# Binder substitutions against a Streptomyces ankyrin repeat protein

The target was an ankyrin repeat domain-containing protein from Streptomyces.

Target sequence: MEINEYETLSMLLASGADPDEVCFELTLLTHAIDLEGDGHLQTNYPLNTASTAILLAYGADPRLPAIDGETPLQIADYYHHEPAQRLLQRFLALTPAKSPGSARDG

Starting minibinder: MNARERRRALAVVRTMSSMEILLTIHITWQAVKELERQGRLEEAAELALFGRNAAQIYKEKRERRRGRHQ

Folding the sequences together gives this model.
Amino acid sequence: MEINEYETLSMLLASGADPDEVCFELTLLTHAIDLEGDGHLQTNYPLNTASTAILLAYGADPRLPAIDGETPLQIADYYHHEPAQRLLQRFLALTPAKSPGSARDG
Amino acid sequence: MNARERRRALAVVRTMSSMEILLTIHITWQAVKELERQGRLEEAAELALFGRNAAQIYKEKRERRRGRHQ
């Protein structure tokens, strides 16, 4: 059930697992968003961002794509997952991407 | 983990939710890395085979979900 899954995810991450590690071709953040969006479509329950929020809180890169190239935002957009879109945008603002060439003078 | 144990475990995986399977895959990977660190390479390889098969089950379930959206 979902409450046990959130606790299991939190314990995995708190034990030091890298939230961005690709395991058997699967990345946690993109697939969490995919499952949240799919759950809404299958059940008509409101969109749930709990697993996405836990991953971001433990430092998951909001830009890290799935192995097939879909980014977290692209997946959230596919499902019209507005809560995930807002959450991703907030973490993107907190962790700006590096500027190309920022270490150069002239 | 021997082949009989792996088949039994995968039968359980097929009954699990996709989120449970996703978490199982990542937990399994942490265990594989730890066995490798300990030099227990045959055990690590067997567990990695379980993880790979569980990931395939996850992908099959994901494809069925995506097909239903069309």
């Amino acid at each position: 059930m979902e409450i046990n899954e959130y606790e299991t995810l939190s314990m995995l991450l708190a034990s030091g697992a890298d939230p961005d590690e690709v395991c058997f071709e699967l990345t946690l953040l993109t697939h969490a968003i995919d499952l949240e969006g799919d759950g809404h479509l299958q059940t008509n329950y409101p969109l749930n961002t709990a697993s996405t929020a836990i991953l971001l809180a433990y430092g998951a890169d909001p830009r890290l794509p799935a192995i097939d190239g879909e980014t977290p935002l692209q997946i959230a957009d596919y499902y019209h997952h507005e809560p995930a879109q807002r959450l991703l945008q907030r973490f993107l603002a907190l962790t700006p991407a590096k500027s190309p060439g920022s270490a150069r003078d002239g | 983990m021997n082949a009989r144990e792996r088949r039994r475990a995968l039968a359980v995986v097929r009954t699990m939710s996709s989120m449970e399977i996703l978490l199982t895959i990542h937990i399994t990977w942490q265990a594989v890395k730890e066995l490798e660190r300990q030099g227990r390479l045959e055990e690590a390889a067997e567990l990695a085979l379980f993880g790979r098969n569980a990931a395939q089950i996850y992908k099959e379930k994901r494809e069925r979900r995506r097909g239903r959206h069309q």

All structures and binding outcomes described here were predicted by computation, and none was measured.

## E20Q, W29Y and Q30R

The first variant, with E20Q, W29Y and Q30R in binder helix 2, was computed to be favorable and became the working design. Binder E20 had placed a negative charge beside target E5, a likely repulsion that neutral glutamine removed. Y29 preserved the tryptophan's hydrogen bond to target E21 and its packing against E21, C23 and F24. Position 30 switched its hydrogen bond from target E21 to S15, while binder K33 lost its salt bridge to E21. Charge relief was a plausible reason for the gain, though no substitution was tested alone.

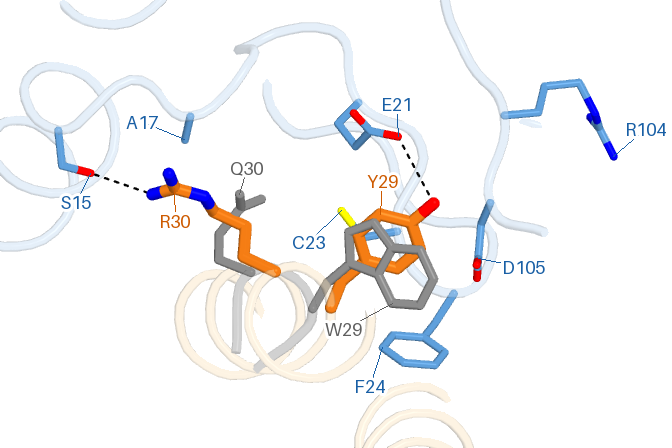
W29Y and Q30R near target S15, A17, E21, C23 and F24, with old side chains in gray, new ones in orange and target residues in blue. In every panel, a dashed line is a polar contact in that particular model; the text follows the consensus of the predictions, so the two can differ.

## Q20R, L23I and I25L

Adding Q20R, L23I and I25L in helix 2 was computed to be favorable, and all three were carried forward. R20 rested against target E5, which glutamine had only grazed, bringing a complementary charge to that acid. I23 kept the contacts with target E5, T8 and L9, whereas L25 retained target F24 but left C23 and L26. Nearby, binder H26 traded target L26 for L12, and binder T28 reached F24. Either charge or repacking could have helped.

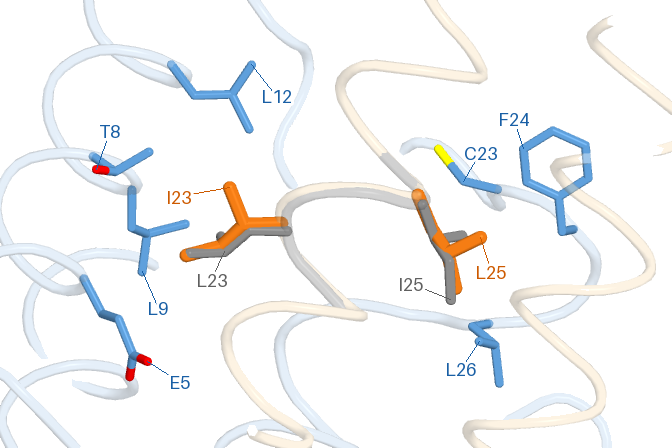
L23I and I25L beside target E5, T8, L9, C23, F24 and L26.

## K33R, A55F and H69R

The combination of K33R, A55F and H69R was computed to be strongly unfavorable and was dropped. R33 in helix 2 scarcely reached target E21, and position 69 in helix 3 had no stable partner before or after. F55 pressed against target F24 and L26 more fully than alanine had, but binder K59 lost its salt bridge to target E25. The ring may have disturbed that pairing, one helical turn away.

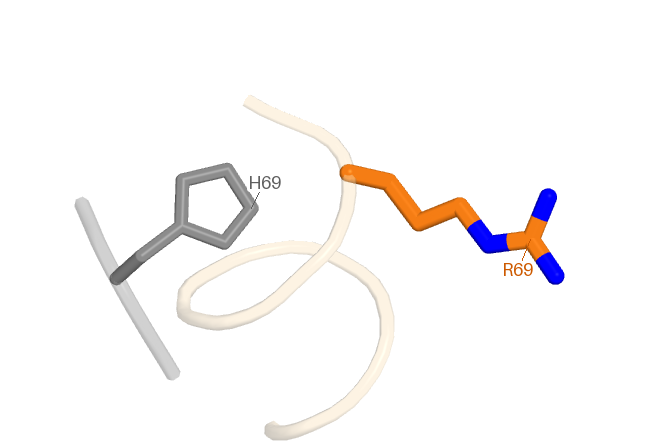
H69R, with the old binder laid onto the new pose and no target residue near enough to draw.

## L22F, R30P and A48E

A variant carrying L22F, R30P and A48E was computed to be highly unfavorable, leaving the working design unchanged. In helix 2, F22 kept target H31 but shifted from L26 to L28, and binder S18 lost touch with target L35. P30 gave up the arginine's contacts with target S15 and A17. In helix 3, E48 remained at the fringe of target F24. An oversized ring at 22 and a helix-straining proline were both possible causes.

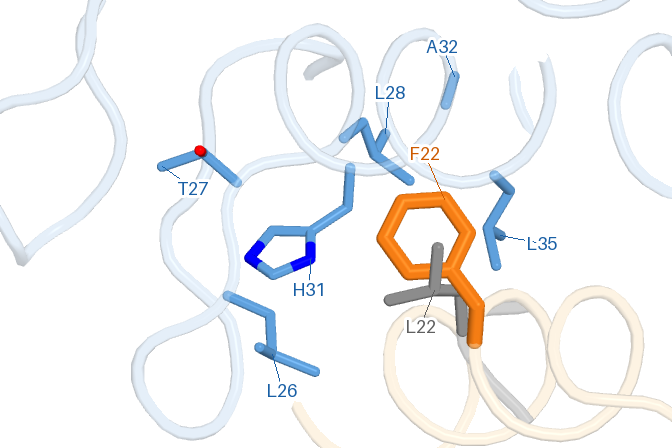
L22F among target L26, L28, H31 and L35.

## R30P and R52E

Pairing R30P with R52E was computed to be roughly neutral, and neither was kept. Proline again lost target S15 and A17, while E52 in helix 3 lay against target F24 just as arginine had. Binder H26 exchanged its packing on target L12 for a hydrogen bond to the L26 backbone. Unless R52E compensated, the R30 contacts were dispensable, which pointed to L22F or A48E in the previous variant.

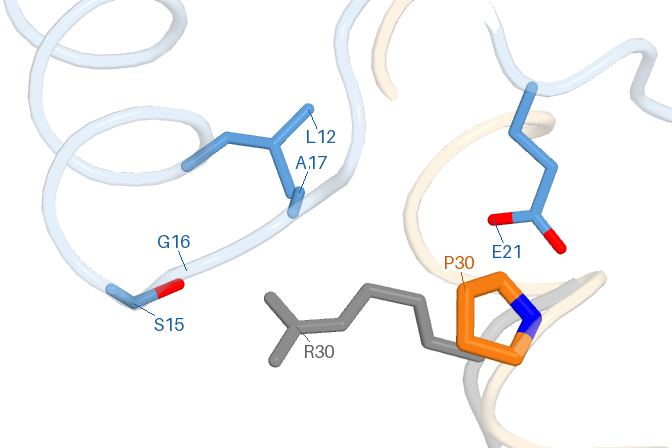
R30P near target L12, S15, A17 and E21.

## M19D, A48M and Q70L

Together, M19D, A48M and Q70L were computed to be strongly unfavorable and were discarded. Binder M19, in helix 2, had lain against target M1 and L35. Aspartate retained those contacts and hydrogen-bonded to target H31, but brought a negative charge close to E5. M48 gained packing on target F24, and L70 at the binder's tip found no partner. Repulsion, plus the cost of putting a charge among nonpolar groups, was the likeliest explanation.

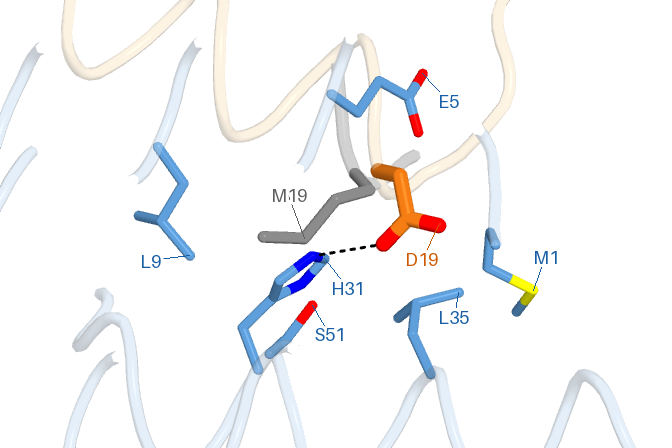
M19D with target M1, E5, H31 and L35.

## A48W and A55F

The helix 3 substitutions A48W and A55F were computed to be unfavorable, so the working design stood. Both alanines had only brushed the target. Both rings now packed against target F24, with F55 also meeting E25 and L26. Once again, the salt bridge from binder K59 to target E25 disappeared when F55 was present, suggesting that extra hydrophobic contact did not repay what the bulk displaced.

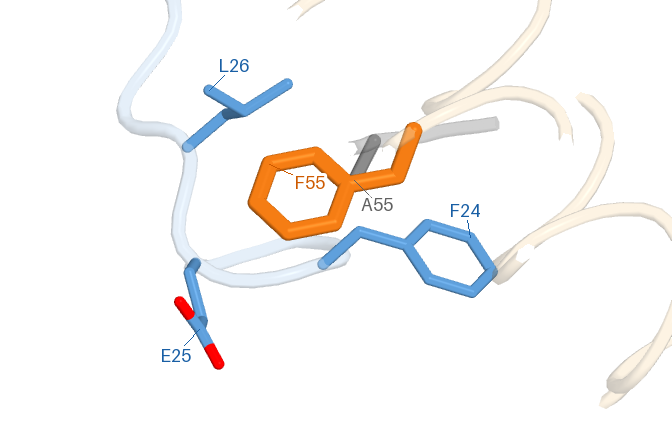
A55F beside target F24, E25 and L26.

## R52M, Y58Q and R62N

Changing helix 3 with R52M, Y58Q and R62N was computed to be very unfavorable, and the variant was set aside. M52 still met target F24. Binder Y58, however, had covered target L26, H31 and L35 and hydrogen-bonded to H31, whereas glutamine reached only L26. N62 formed its own hydrogen bond to H31 but lacked the arginine's salt bridges to target D34 and E70. Losing the ring, the charge or both probably accounted for the decline.

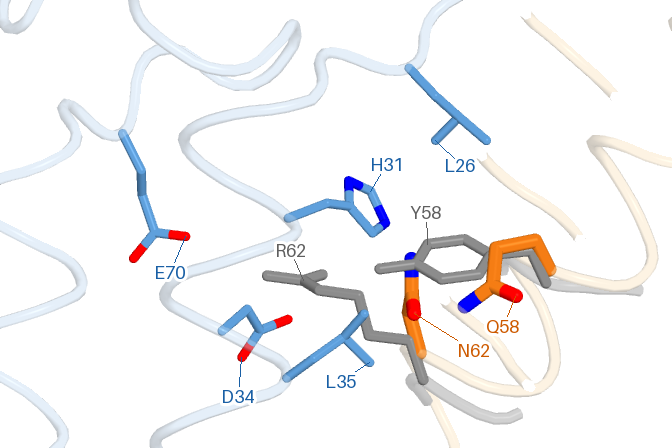
Y58Q and R62N facing target L26, H31, D34, L35 and E70.

## R52Y, A55V and R65F

R52Y, A55V and R65F, all in helix 3, were computed to be unfavorable as a set and were not retained. Y52 made less contact with target F24 than arginine had, while V55 gained packing on F24 and L26. F65 lay against target Q42, with a backbone hydrogen bond, in place of the arginine's salt bridges to D34 and D38. An uncharged ring probably suited this acidic patch less well.

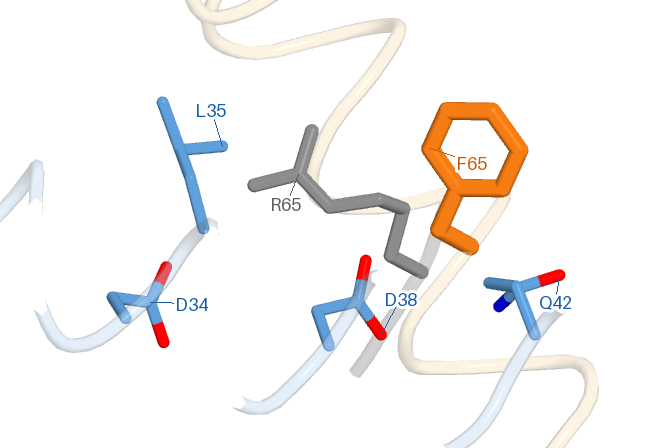
R65F near target D34, L35, D38 and Q42.

## H26L, Y29A and G51A

The variant with H26L, Y29A and G51A was computed to be strongly unfavorable and was rejected. It had no reliable bound structure, so only the old contacts offered clues. In helix 2, H26 had sat against target L12, C23 and L28 and hydrogen-bonded to the D18 backbone, a bond leucine's side chain cannot make. Alanine could hardly replace Y29 across target E21, C23 and F24. Binder G51 had only skimmed F24.

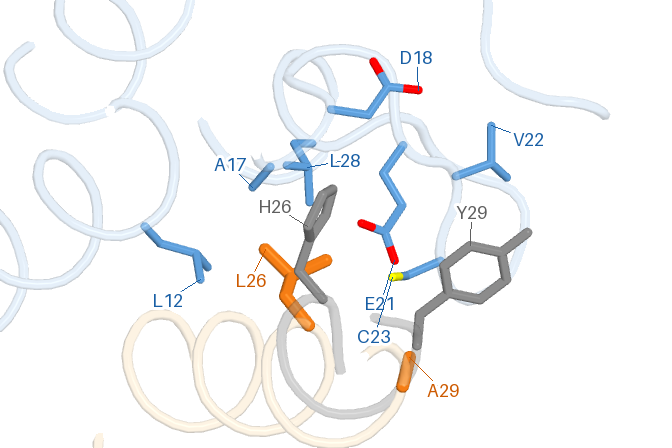
H26L and Y29A with target L12, D18, E21, C23 and L28.

## S17K, Y29P and R65K

Introducing S17K, Y29P and R65K was computed to be highly unfavorable, and none was kept. The binder could not be placed with confidence. Previously, its loop residue S17 had hydrogen-bonded to target E5, and R65 had paired with target D34 and D38. Lysine preserved the charge at 65, whereas proline removed the ring at 29 and may have distorted helix 2. This second setback without Y29 suggested, but did not isolate, a need for an aromatic residue there.

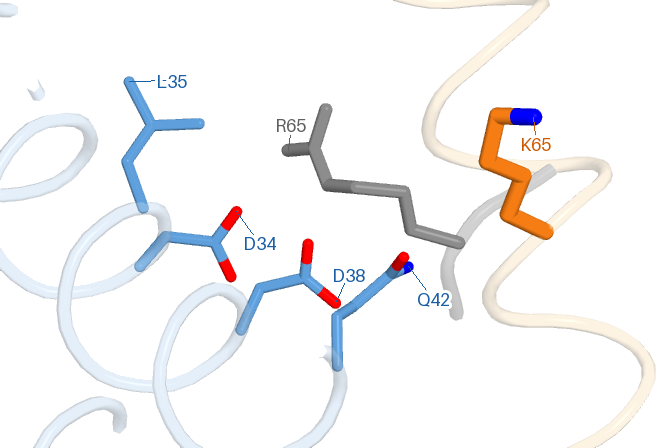
R65K near target D34, D38 and Q42, with the variant laid onto the earlier design's pose.

## A55I, Y58E and K59I

With A55I, Y58E and K59I in helix 3, the outcome was computed to be very unfavorable, and the working design stayed. No dependable pose emerged. Y58E put an acid where a ring had covered target L26, H31 and L35, while K59I removed the charge that had paired with target E25. A55I added branched bulk beside target F24 and L26. Any of these could have contributed.

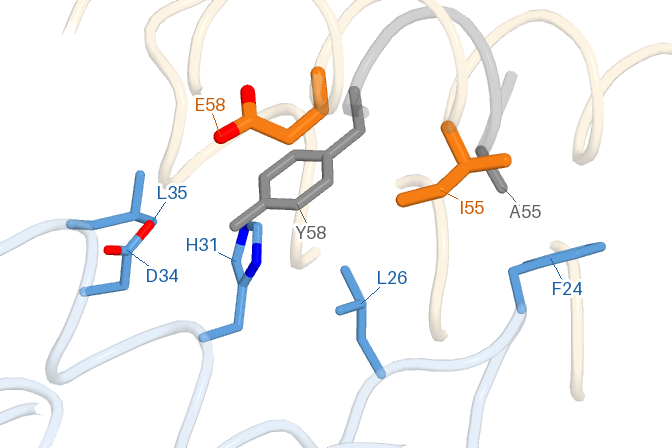
Y58E and A55I near target F24, L26, H31, D34 and L35.

## A55F and H69R

The pair A55F and H69R was computed to be strongly unfavorable and was dropped. It gave no trustworthy pose, and showed that these substitutions were harmful without K33R. Binder A55 had lightly touched target F24 and L26, and every variant enlarging it had fared worse, consistent with limited room. Binder H69 had lacked a stable partner, so its contacts did not explain the size of the loss.

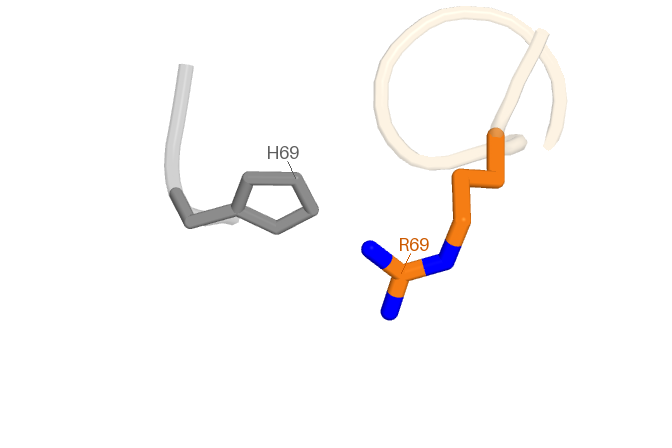
H69R, with the variant laid onto the earlier design's pose and no target residue close enough to show.

## L22K, Y58F and R66T

Combining L22K, Y58F and R66T was computed to be highly unfavorable, and the variant was discarded. Its placement was uncertain. Lysine introduced a charge where binder L22 had nestled against target L26 and H31. Phenylalanine kept the ring at 58 but lacked the hydroxyl that had bonded to H31, and threonine could not reproduce the salt bridge from binder R66 to target E70. Their separate costs remained unknown.

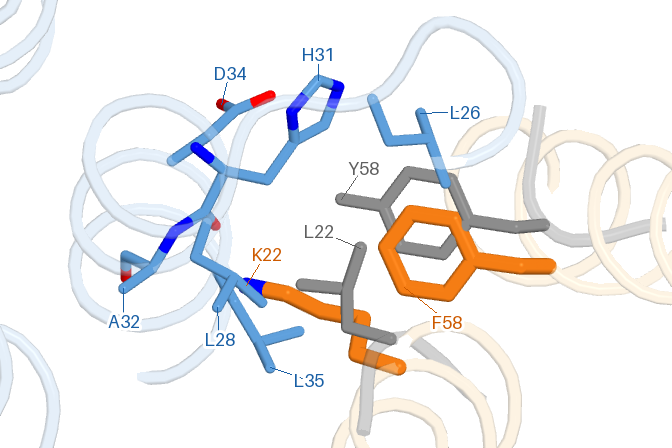
L22K and Y58F among target L26, L28, H31 and L35.

## M19L and G67A

M19L with G67A was computed to be favorable, and this variant became the working design. Where methionine had contacted target M1 and L35, L19 settled against E5, Y6 and S51. Neighboring binder R20 gained a hydrogen bond to target T8. Position 67 made no lasting contact in either form, although alanine generally stabilizes a helix better than glycine. The gain could have come from a better fit at 19, a steadier helix 3 or both.

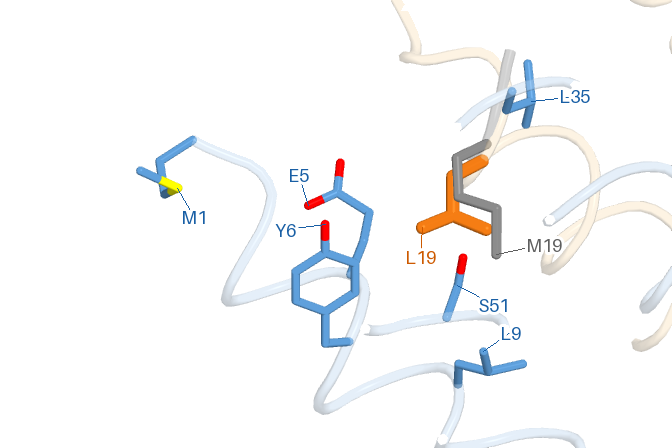
M19L with target M1, E5, Y6, L35 and S51.

## R20E and I23L

Restoring two starting residues through R20E and I23L was computed to be unfavorable, so R20 and I23 stayed. L23 touched the same target residues as isoleucine: E5, T8 and L9. E20, by contrast, lost the arginine's salt bridge to target E5 and hydrogen bond to T8, and set like charges side by side again. The charge reversal was the more likely cause, in agreement with the first two variants.

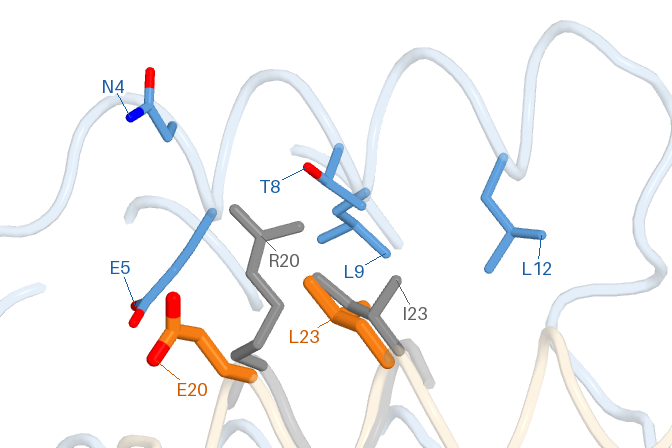
I23L and R20E beside target E5, T8 and L9.

## L22E, I23M and G51K

A variant bearing L22E, I23M and G51K was computed to be strongly unfavorable and was not adopted. No convincing complex was predicted. Glutamate replaced the leucine that had packed against target L26 and H31, methionine altered the shape facing target E5, T8 and L9, and lysine added a long side chain near target F24. As with L22K, burying a charge at 22 was a plausible but unisolated cause.

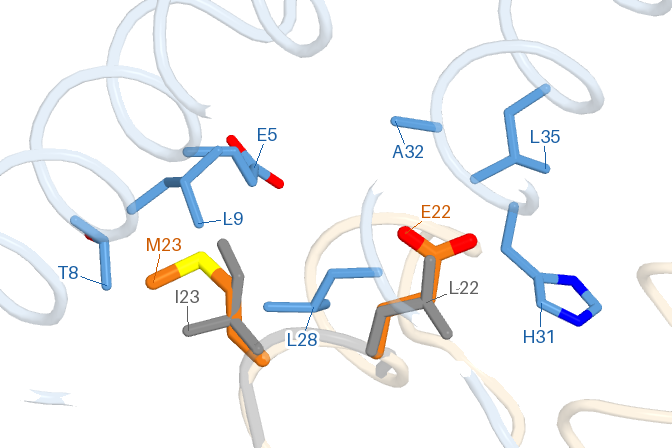
L22E and I23M near target E5, T8, L9, L28 and H31, with the variant laid onto the earlier design's pose.

## The final design

The best design was the one reached with M19L and G67A. Relative to the start it carried M19L, E20R, L23I, I25L, W29Y, Q30R and G67A, and its binding was computed to be far more favorable, with a confidently predicted interface.

Final sequence: MNARERRRALAVVRTMSSLRILITLHITYRAVKELERQGRLEEAAELALFGRNAAQIYKEKRERRRARHQ

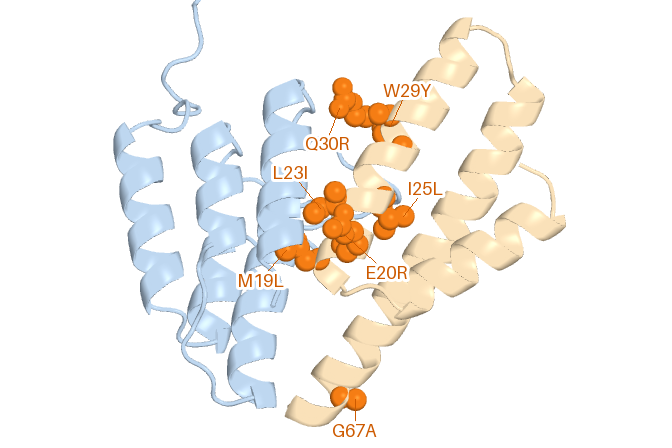
The final complex, with the target in pale blue, the binder in pale orange and side chains that differ from the start as orange spheres.

## What this target wants from a binder

Along binder helix 2, the predictions favored aliphatic side chains at 19, 22, 23 and 25, with arginine at 20 to complement target E5. They also favored keeping histidine at 26 and an aromatic residue at 29 against the target loop containing E21, C23 and F24. Position 30 appeared more tolerant.

Along helix 3, they favored tyrosine at 58 over target L26, H31 and L35, and a small residue at 55. Positive side chains at 59, 62, 65 and 66 matched target E25, D34 and D38. Binder H69, which contacted target D38 and L41 in the final model, also seemed worth keeping.

Because substitutions came in groups, these preferences remain inferences. The predictions argued against acids at binder positions 19 and 20, a charge or large ring at 22, extra bulk at 55, and removal of the tyrosine rings at 29 and 58 or the positive charges facing the target's acids.